User: A tryptophan sits on a strand of the bacterial invasion protein IalB, amid the site that this 64-residue minibinder is modelled against.

Target: MIKKLLNSITLLLLFSFTAVNAEELKQIGKYKDWQTMVLVEPTGTVCFAQSSPVLQAPKSNKRDARLFVTFRPGEKITDEISASPGYEFNQNNSVTATSGKNKIKFDIVQQGFAWIADNKIEKKMVNVMKKGSRIMITGYNQKGSQTIDHYSLLGFTKAYNAAKTACS

Starting binder: MKLILSFRHRDYDVTVYEYDSGDDVILYAIFFRSDGERFGFKFRRDLSVDELREKLERYVDAIE

Folding the sequences together gives this model.
């Protein structure tokens, strides 16, 4: 159980300082297609909502992709949106999120991660995710080939609120 | 966006990128382990580069 949770999340994002072990990362809720996680660190609690894609294109390219919304009060970070596609993004192409008519660009793209720099835009994206049923993350690999990860938004609002409350 | 810190500690290559939004200075740390696993996070700059390196080395020590 604990090892499975470690394998299904960005467990490597946040560990305790003295005893890095699975017991310090806790799933505090599962809300349809979203999980809420808490990691206790010496400098403060980190809380996040996470999901895996329900569909990946092309389907022959299986990857451990994740989408996160994170609260890190010890670092004064709220609504940190990050995407990991399971490969290193091509810097010459945009990384974008699309939900219905909404399209938001990730403007910090480094190695295997994409972030939104402006917290106001992060909040807008959270609101889009609360109202939508799905969100697609589009990126490009080092050979210039496109991938699209489809995330369900079923359960996002409950998972997000649980994470926000746990770190408030 | 600029690279402000790059070092290897234990089994990790650690890189830190700085983004100055005008209102705030945000750092993005990426940890790349030799077996291909990686993670990254966002934080505000509140330390000198030397102090930041020490903080991130301690983080690696805690997760090794």
């Amino acid at each position: 159980m604990i090892k499975k949770l470690l394998n299904s999340i960005t467990l490597l994002l946040l560990f305790s300082f003295t005893a890095v072990n699975a017991e310090e990362l806790k799933q505090i809720g599962k809300y349809k297609d979203w999980q809420t996680m808490v990691l206790v660190e010496p400098t403060g609690t980190v809380c996040f909502a996470q999901s895996s894609p329900v569909l990946q294109a092309p389907k022959s390219n299986k990857r451990d992709a994740r989408l996160f919304v994170t609260f890190r009060p010890g670092e004064k970070i709220t609504d940190e949106i990050s995407a990991s596609p399971g490969y290193e993004f091509n810097q010459n192409n945009s990384v974008t999120a699309t939900s219905g008519k909404n399209k938001i660009k990730f403007d910090i793209v480094q190695q295997g991660f994409a972030w939104i720099a402006d917290n106001k835009i992060e909040k807008k994206m959270v609101n889009v995710m609360k109202k939508g049923s799905r969100i697609m993350i589009t990126g490009y690999n080092q050979k210039g080939s496109q991938t699209i990860d489809h995330y369900s938004l079923l359960g996002f609002t409950k998972a997000y609120n649980a994470a926000k409350t746990a770190c408030s | 966006m600029k690279l402000i810190l790059s070092f290897r500690h234990r089994d990790y290559d650690v890189t830190v990128y700085e983004y100055d939004s005008g209102d705030d200075v945000i750092l993005y740390a990426i940890f790349f382990r030799s077996d291909g696993e990686r993670f990254g996070f966002k934080f505000r700059r509140d330390l000198s580069v030397d102090e930041l390196r020490e903080k991130l080395e301690r983080y690696v020590d805690a997760i090794e």

How do they meet?

Model: Every structure and effect here is a prediction, with no binding measurement behind it. The binder's Y28 and I30 rest on that tryptophan, W115, while its Y17 hydrogen-bonds to target Q110 and Q111. Binder K42 and K55 form salt bridges with target E122 and E75, respectively.

User: Call the best design so far the template, and build each candidate on it. What's R38F likely to do to binding?

Model: Likely diminish it. Binder R38, on the fourth strand, lies against target F113. Phenylalanine could in principle pair with that ring, but the candidate has no reliable placement, so the cause is unclear.

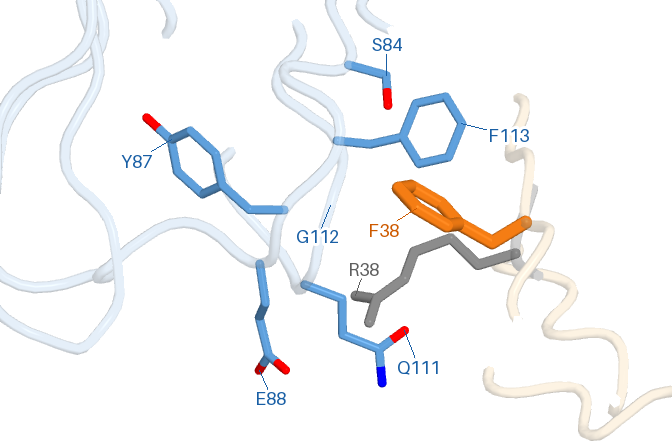
R38F near target E88 and F113, with the old side chain gray, the new one orange and target residues blue. Here and below, any dashes link polar atoms that lie close in one sampled model; a bond that most other predictions lack is treated as absent in the text.

User: Is the E37I version a better binder than the template?

Model: No, they're predicted to be on par. Neither side chain at this fourth-strand position holds a steady target contact, though binder R44 loses its hydrogen bond to the backbone of target K76.

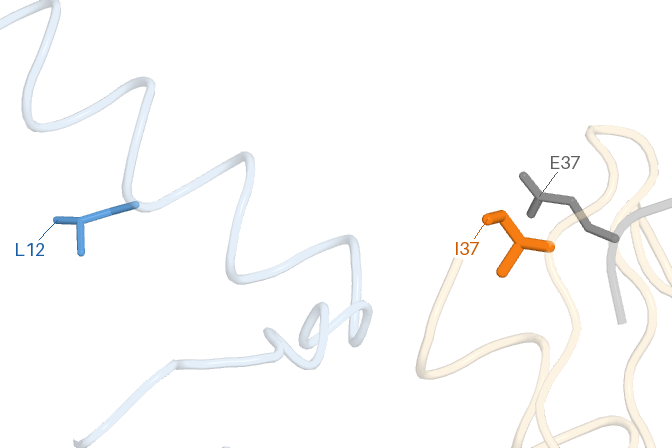
E37I with target L12.

User: Describe the change in predicted affinity from R38E+F39M+K42D.

Model: It falls sharply, and no dependable pose remains. Binder K42 normally touches target I77 and E80 and pairs with E122. Aspartate may repel those acidic residues, but the other mutations, both beside target F113, could share the blame.

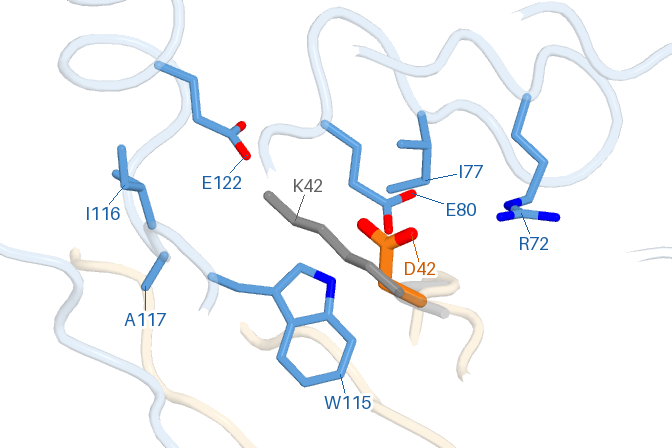
K42D laid onto the earlier pose, near target I77, E80 and E122.

User: What's M1E+I30F+R38K likely to do to binding?

Model: Likely diminish it greatly. In the template, binder M1 leans on target I108 and Q110, and third-strand I30 nestles among target Q110, Q111, F113 and W115. A ring might crowd that spot, but three mutations and an uncertain pose prevent a firm explanation.

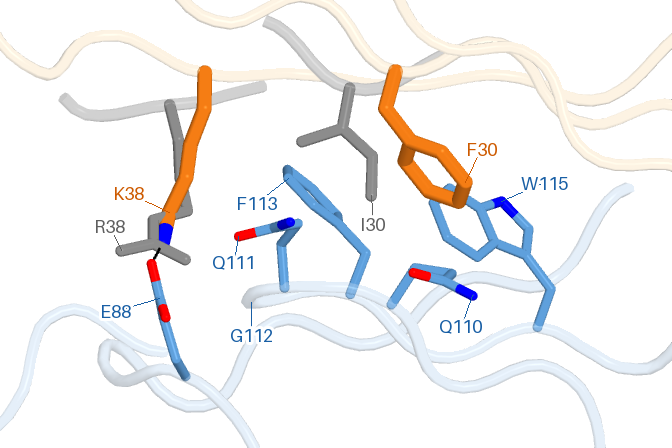
I30F and R38K beside target Q110, F113 and W115.

User: Does F43L make a better binder?

Model: Yes, it's predicted to be better, and it becomes the template. Both side chains contact target E75 from the fourth strand, but the pose moves and binder R38 gains a salt bridge to target E88. The smaller leucine may let the strand settle more favorably.

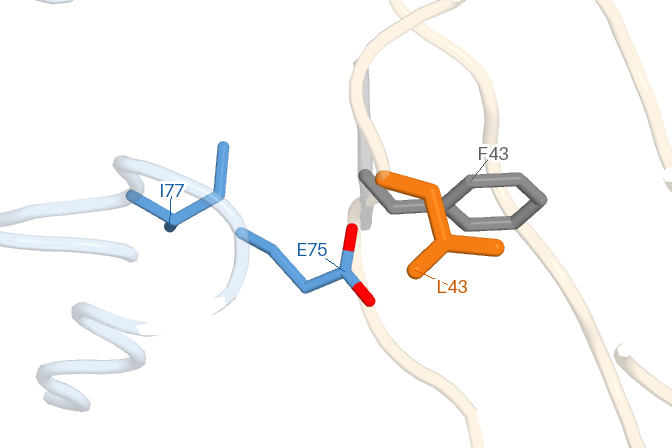
F43L beside target E75 and I77.

User: How does predicted affinity respond to E37S?

Model: It holds steady, so the template stays. Binder E37 only grazes target K4, and serine makes no lasting contact, although the binder shifts.

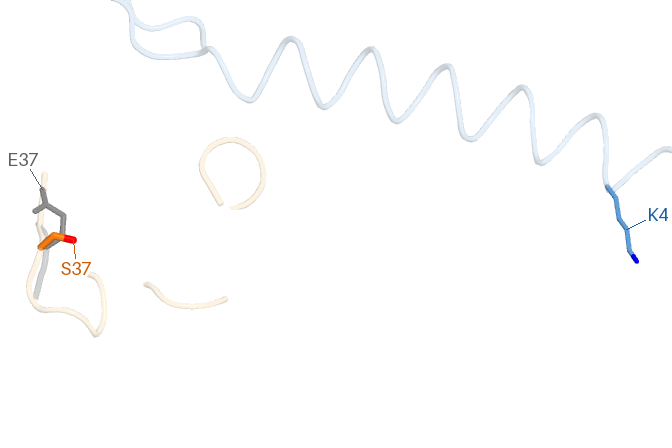
E37S with target K4.

User: What's Y17W+I30F+E64R likely to do?

Model: Likely weaken binding a great deal. On the binder's second strand, W17 merely brushes target Q110, giving up tyrosine's hydrogen bonds to Q110 and Q111. Binder F30 loses isoleucine's contact with target F113, and position 64 stays off the interface. The added bulk may explain the displaced pose.

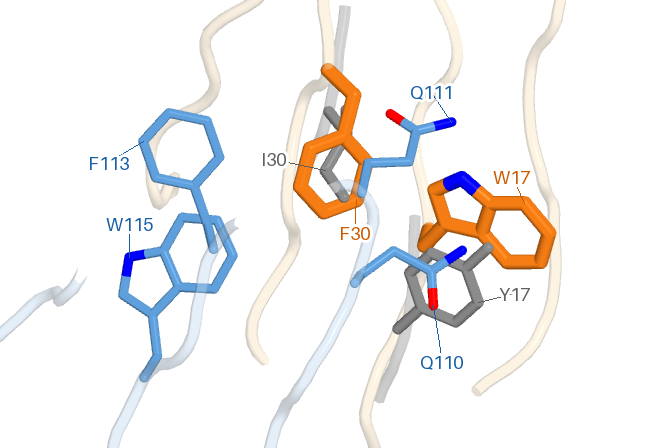
I30F and Y17W against target Q110, Q111, F113 and W115.

User: Is I30Q+K42Y a better binder than the template?

Model: No, it's predicted to be far poorer, with no convincing pose. Glutamine brings a polar group toward target F113 and W115, and tyrosine cannot keep the salt bridge to target E122. Either could be responsible.

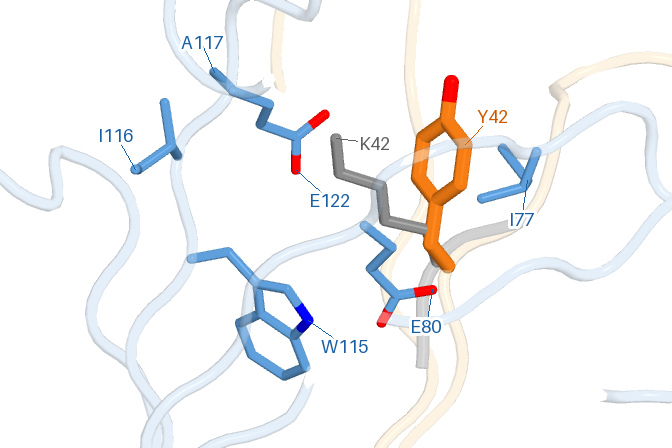
K42Y laid onto the earlier pose, near target E80, W115 and E122.

User: Describe the change in predicted affinity from Y17F+R38S+K42P.

Model: It drops steeply, and the binder cannot be placed reliably. The mutations remove Y17's hydroxyl and the charges that pair with target E88 and E122. Proline also lacks a backbone NH and may distort the strand where it bonds to target E80.

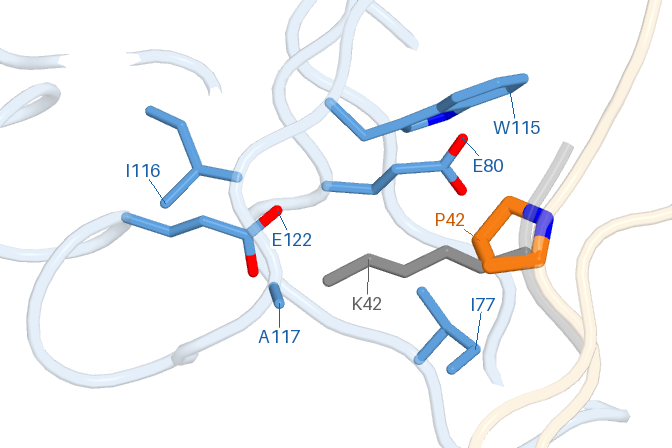
K42P overlaid on the earlier pose, with target I77, E80 and E122.

User: What's I30P+E64K likely to do to binding?

Model: Likely diminish it. Binder P30 still touches target F113 and W115 but loses Q110 and Q111, while the binder's terminal position 64 remains unengaged. The pose moves, adding some contacts but breaking the salt bridge to target E88. Proline probably suits this strand poorly.

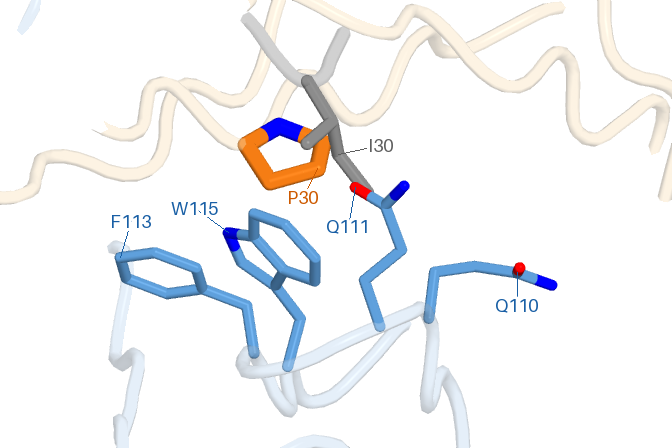
I30P among target Q110, Q111, F113 and W115.

User: Does Y17L+I30Q give a better binder?

Model: No, a much poorer one is predicted, without a trustworthy pose. Leucine cannot reproduce tyrosine's hydrogen bonds to target Q110 and Q111, and glutamine is probably a worse partner for the target's aromatic rings. Their effects can't be separated.

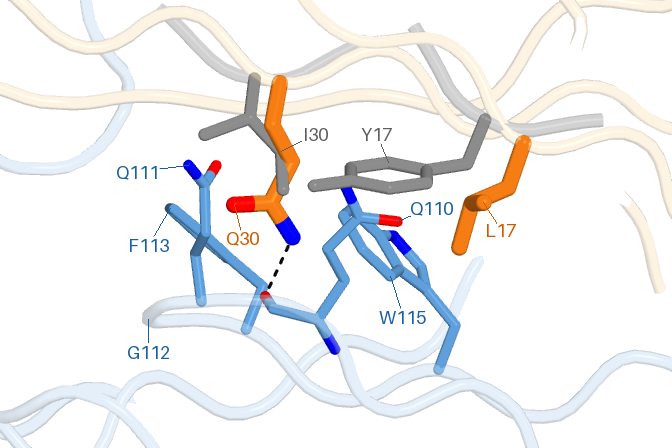
I30Q and Y17L near target Q110, Q111 and W115.

User: What happens to predicted affinity with H9Y+R44Y?

Model: It rises, and both mutations join the template. Binder R44 touches target K76 and bonds to its backbone, whereas Y44 lies against target I77, a plausible hydrophobic partner. As the pose adjusts, R58 on the binder's helix reaches target P42. First-strand position 9 has no steady contact either way, so Y44 is the likelier contributor, though it is not tested alone.

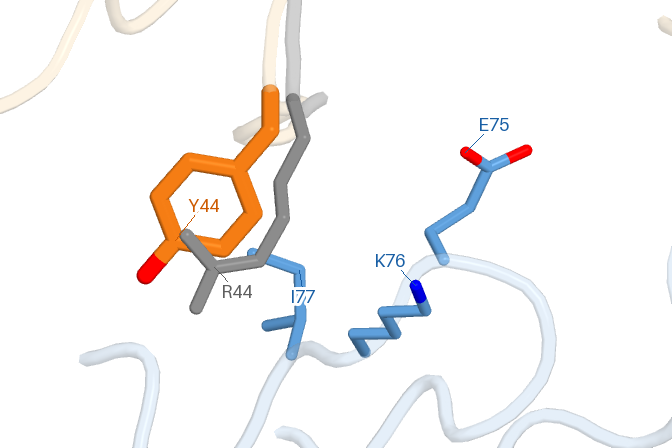
R44Y beside target E75, K76 and I77.

User: What's E37S likely to do to binding on this template?

Model: Likely nothing, and it isn't kept. Neither glutamate nor serine engages the target consistently.

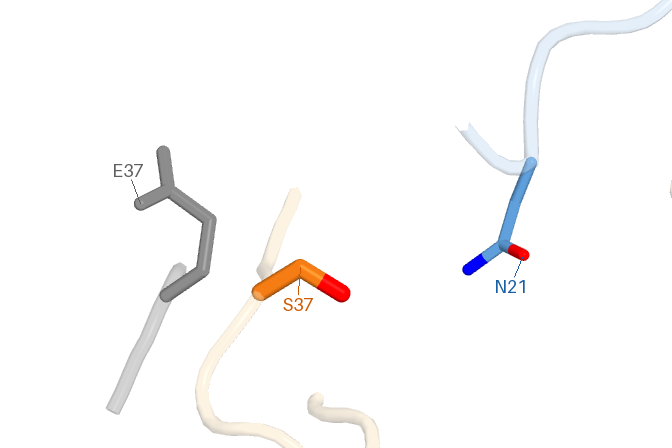
E37S with target N21.

User: Is the I26L+G36E+E37S version a better binder?

Model: Yes, it's predicted to be far better, and all three carry forward. Third-strand L26 rests on target A117, which isoleucine only skims. Binder E36, unlike glycine, brushes target E88. Binder S37 now hydrogen-bonds to target E88 and the backbone of G112, and sits against G112 and F113. Binder F32 also reaches E88, while binder R38 leaves F113. Since E37S alone changes little, its companions may bring the small hydroxyl side chain into place, or help in their own right.

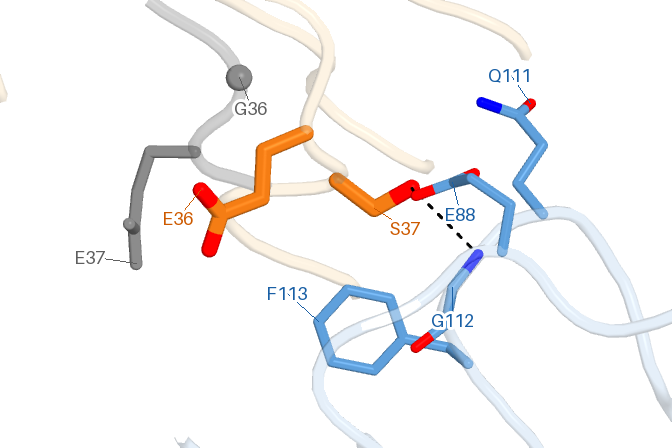
E37S and G36E near target E88, G112 and F113, with the old binder laid onto the new pose.

User: Describe the change in predicted affinity from F41Y.

Model: It falls sharply. Both rings lie against target R72 from the fourth strand, and tyrosine even adds a hydrogen bond to target E41, so the contacts don't explain the loss.

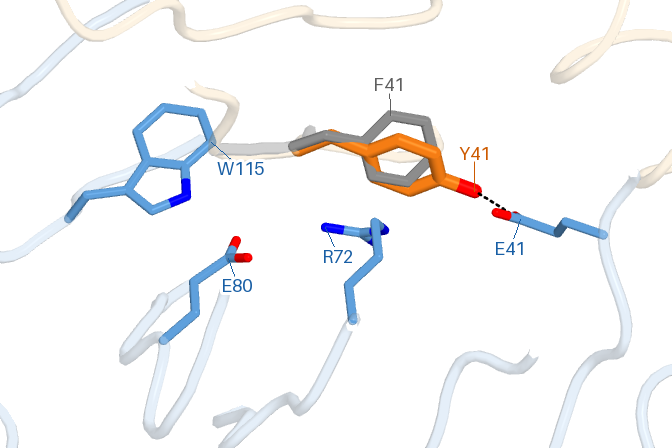
Binder F41Y among target E41, R72, E80 and W115.

User: What's Y28G likely to do to binding?

Model: Likely diminish it severely, leaving no credible pose. Binder Y28 covers target I108 and W115. Glycine removes that hydrophobic surface and may also loosen the third strand.

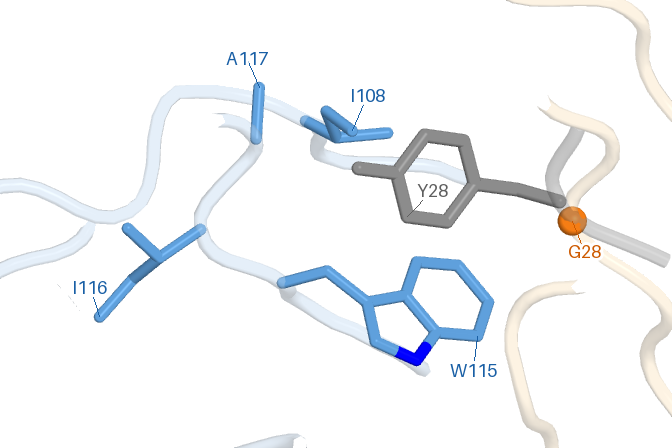
Y28G beside target I108 and W115.

User: Is K55L+A62I a better binder than the template?

Model: No, it's predicted to be poorer. On the binder's helix, L55 touches target T43 in place of lysine's salt bridge to target E75. Binder I62 keeps alanine's contact with target P42 and adds E23. Binder Y59 switches its hydrogen bond from target E75 to E41, so losing both polar links to E75 may be the cost.

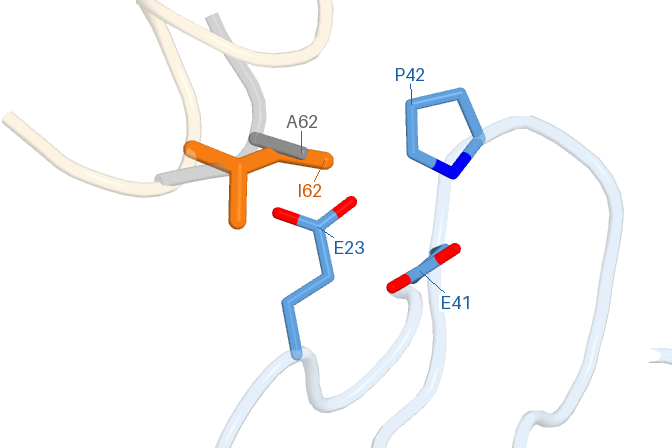
A62I near target E23, E41 and P42.

User: Which design comes out best overall?

Model: The one carrying H9Y+I26L+G36E+E37S+F43L+R44Y, which has a confidently modelled interface and is predicted to bind far better than the start.

Its sequence: MKLILSFRYRDYDVTVYEYDSGDDVLLYAIFFRSDESRFGFKLYRDLSVDELREKLERYVDAIE

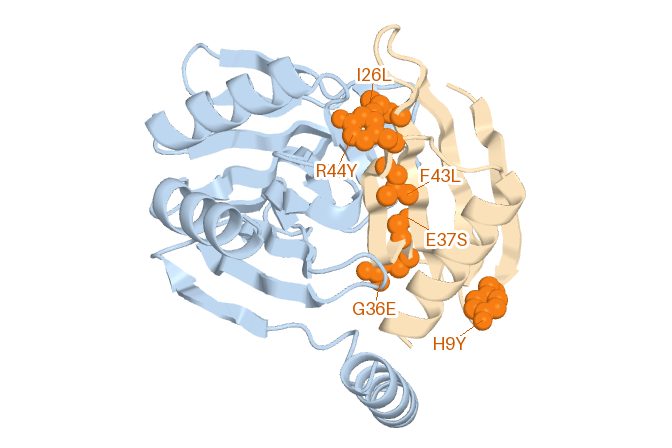
The final complex, with the target pale blue, the binder pale orange and side chains that differ from the start as orange spheres.

User: What does this target want from a binder?

Model: The predictions favor a hydrophobic center, with the binder's aromatic Y28 and branched I30 on target W115 and its L26 on target A117. Around that, they favor hydrogen bonds from binder Y17 to target Q111 and, when L26 and E36 accompany it, from binder S37 to target E88 and G112. Lysines at binder positions 42 and 55 complement target E122 and E75, while binder F41, L43 and Y44 offer nonpolar surface to target R72, E75 and I77.

The clearest things to avoid, each tested singly, are glycine at binder position 28, tyrosine at 41 and, on the starting design, phenylalanine at 38. Replacing binder Y17, I30, K42 or K55 is also disfavored, though that evidence comes only from combined mutations.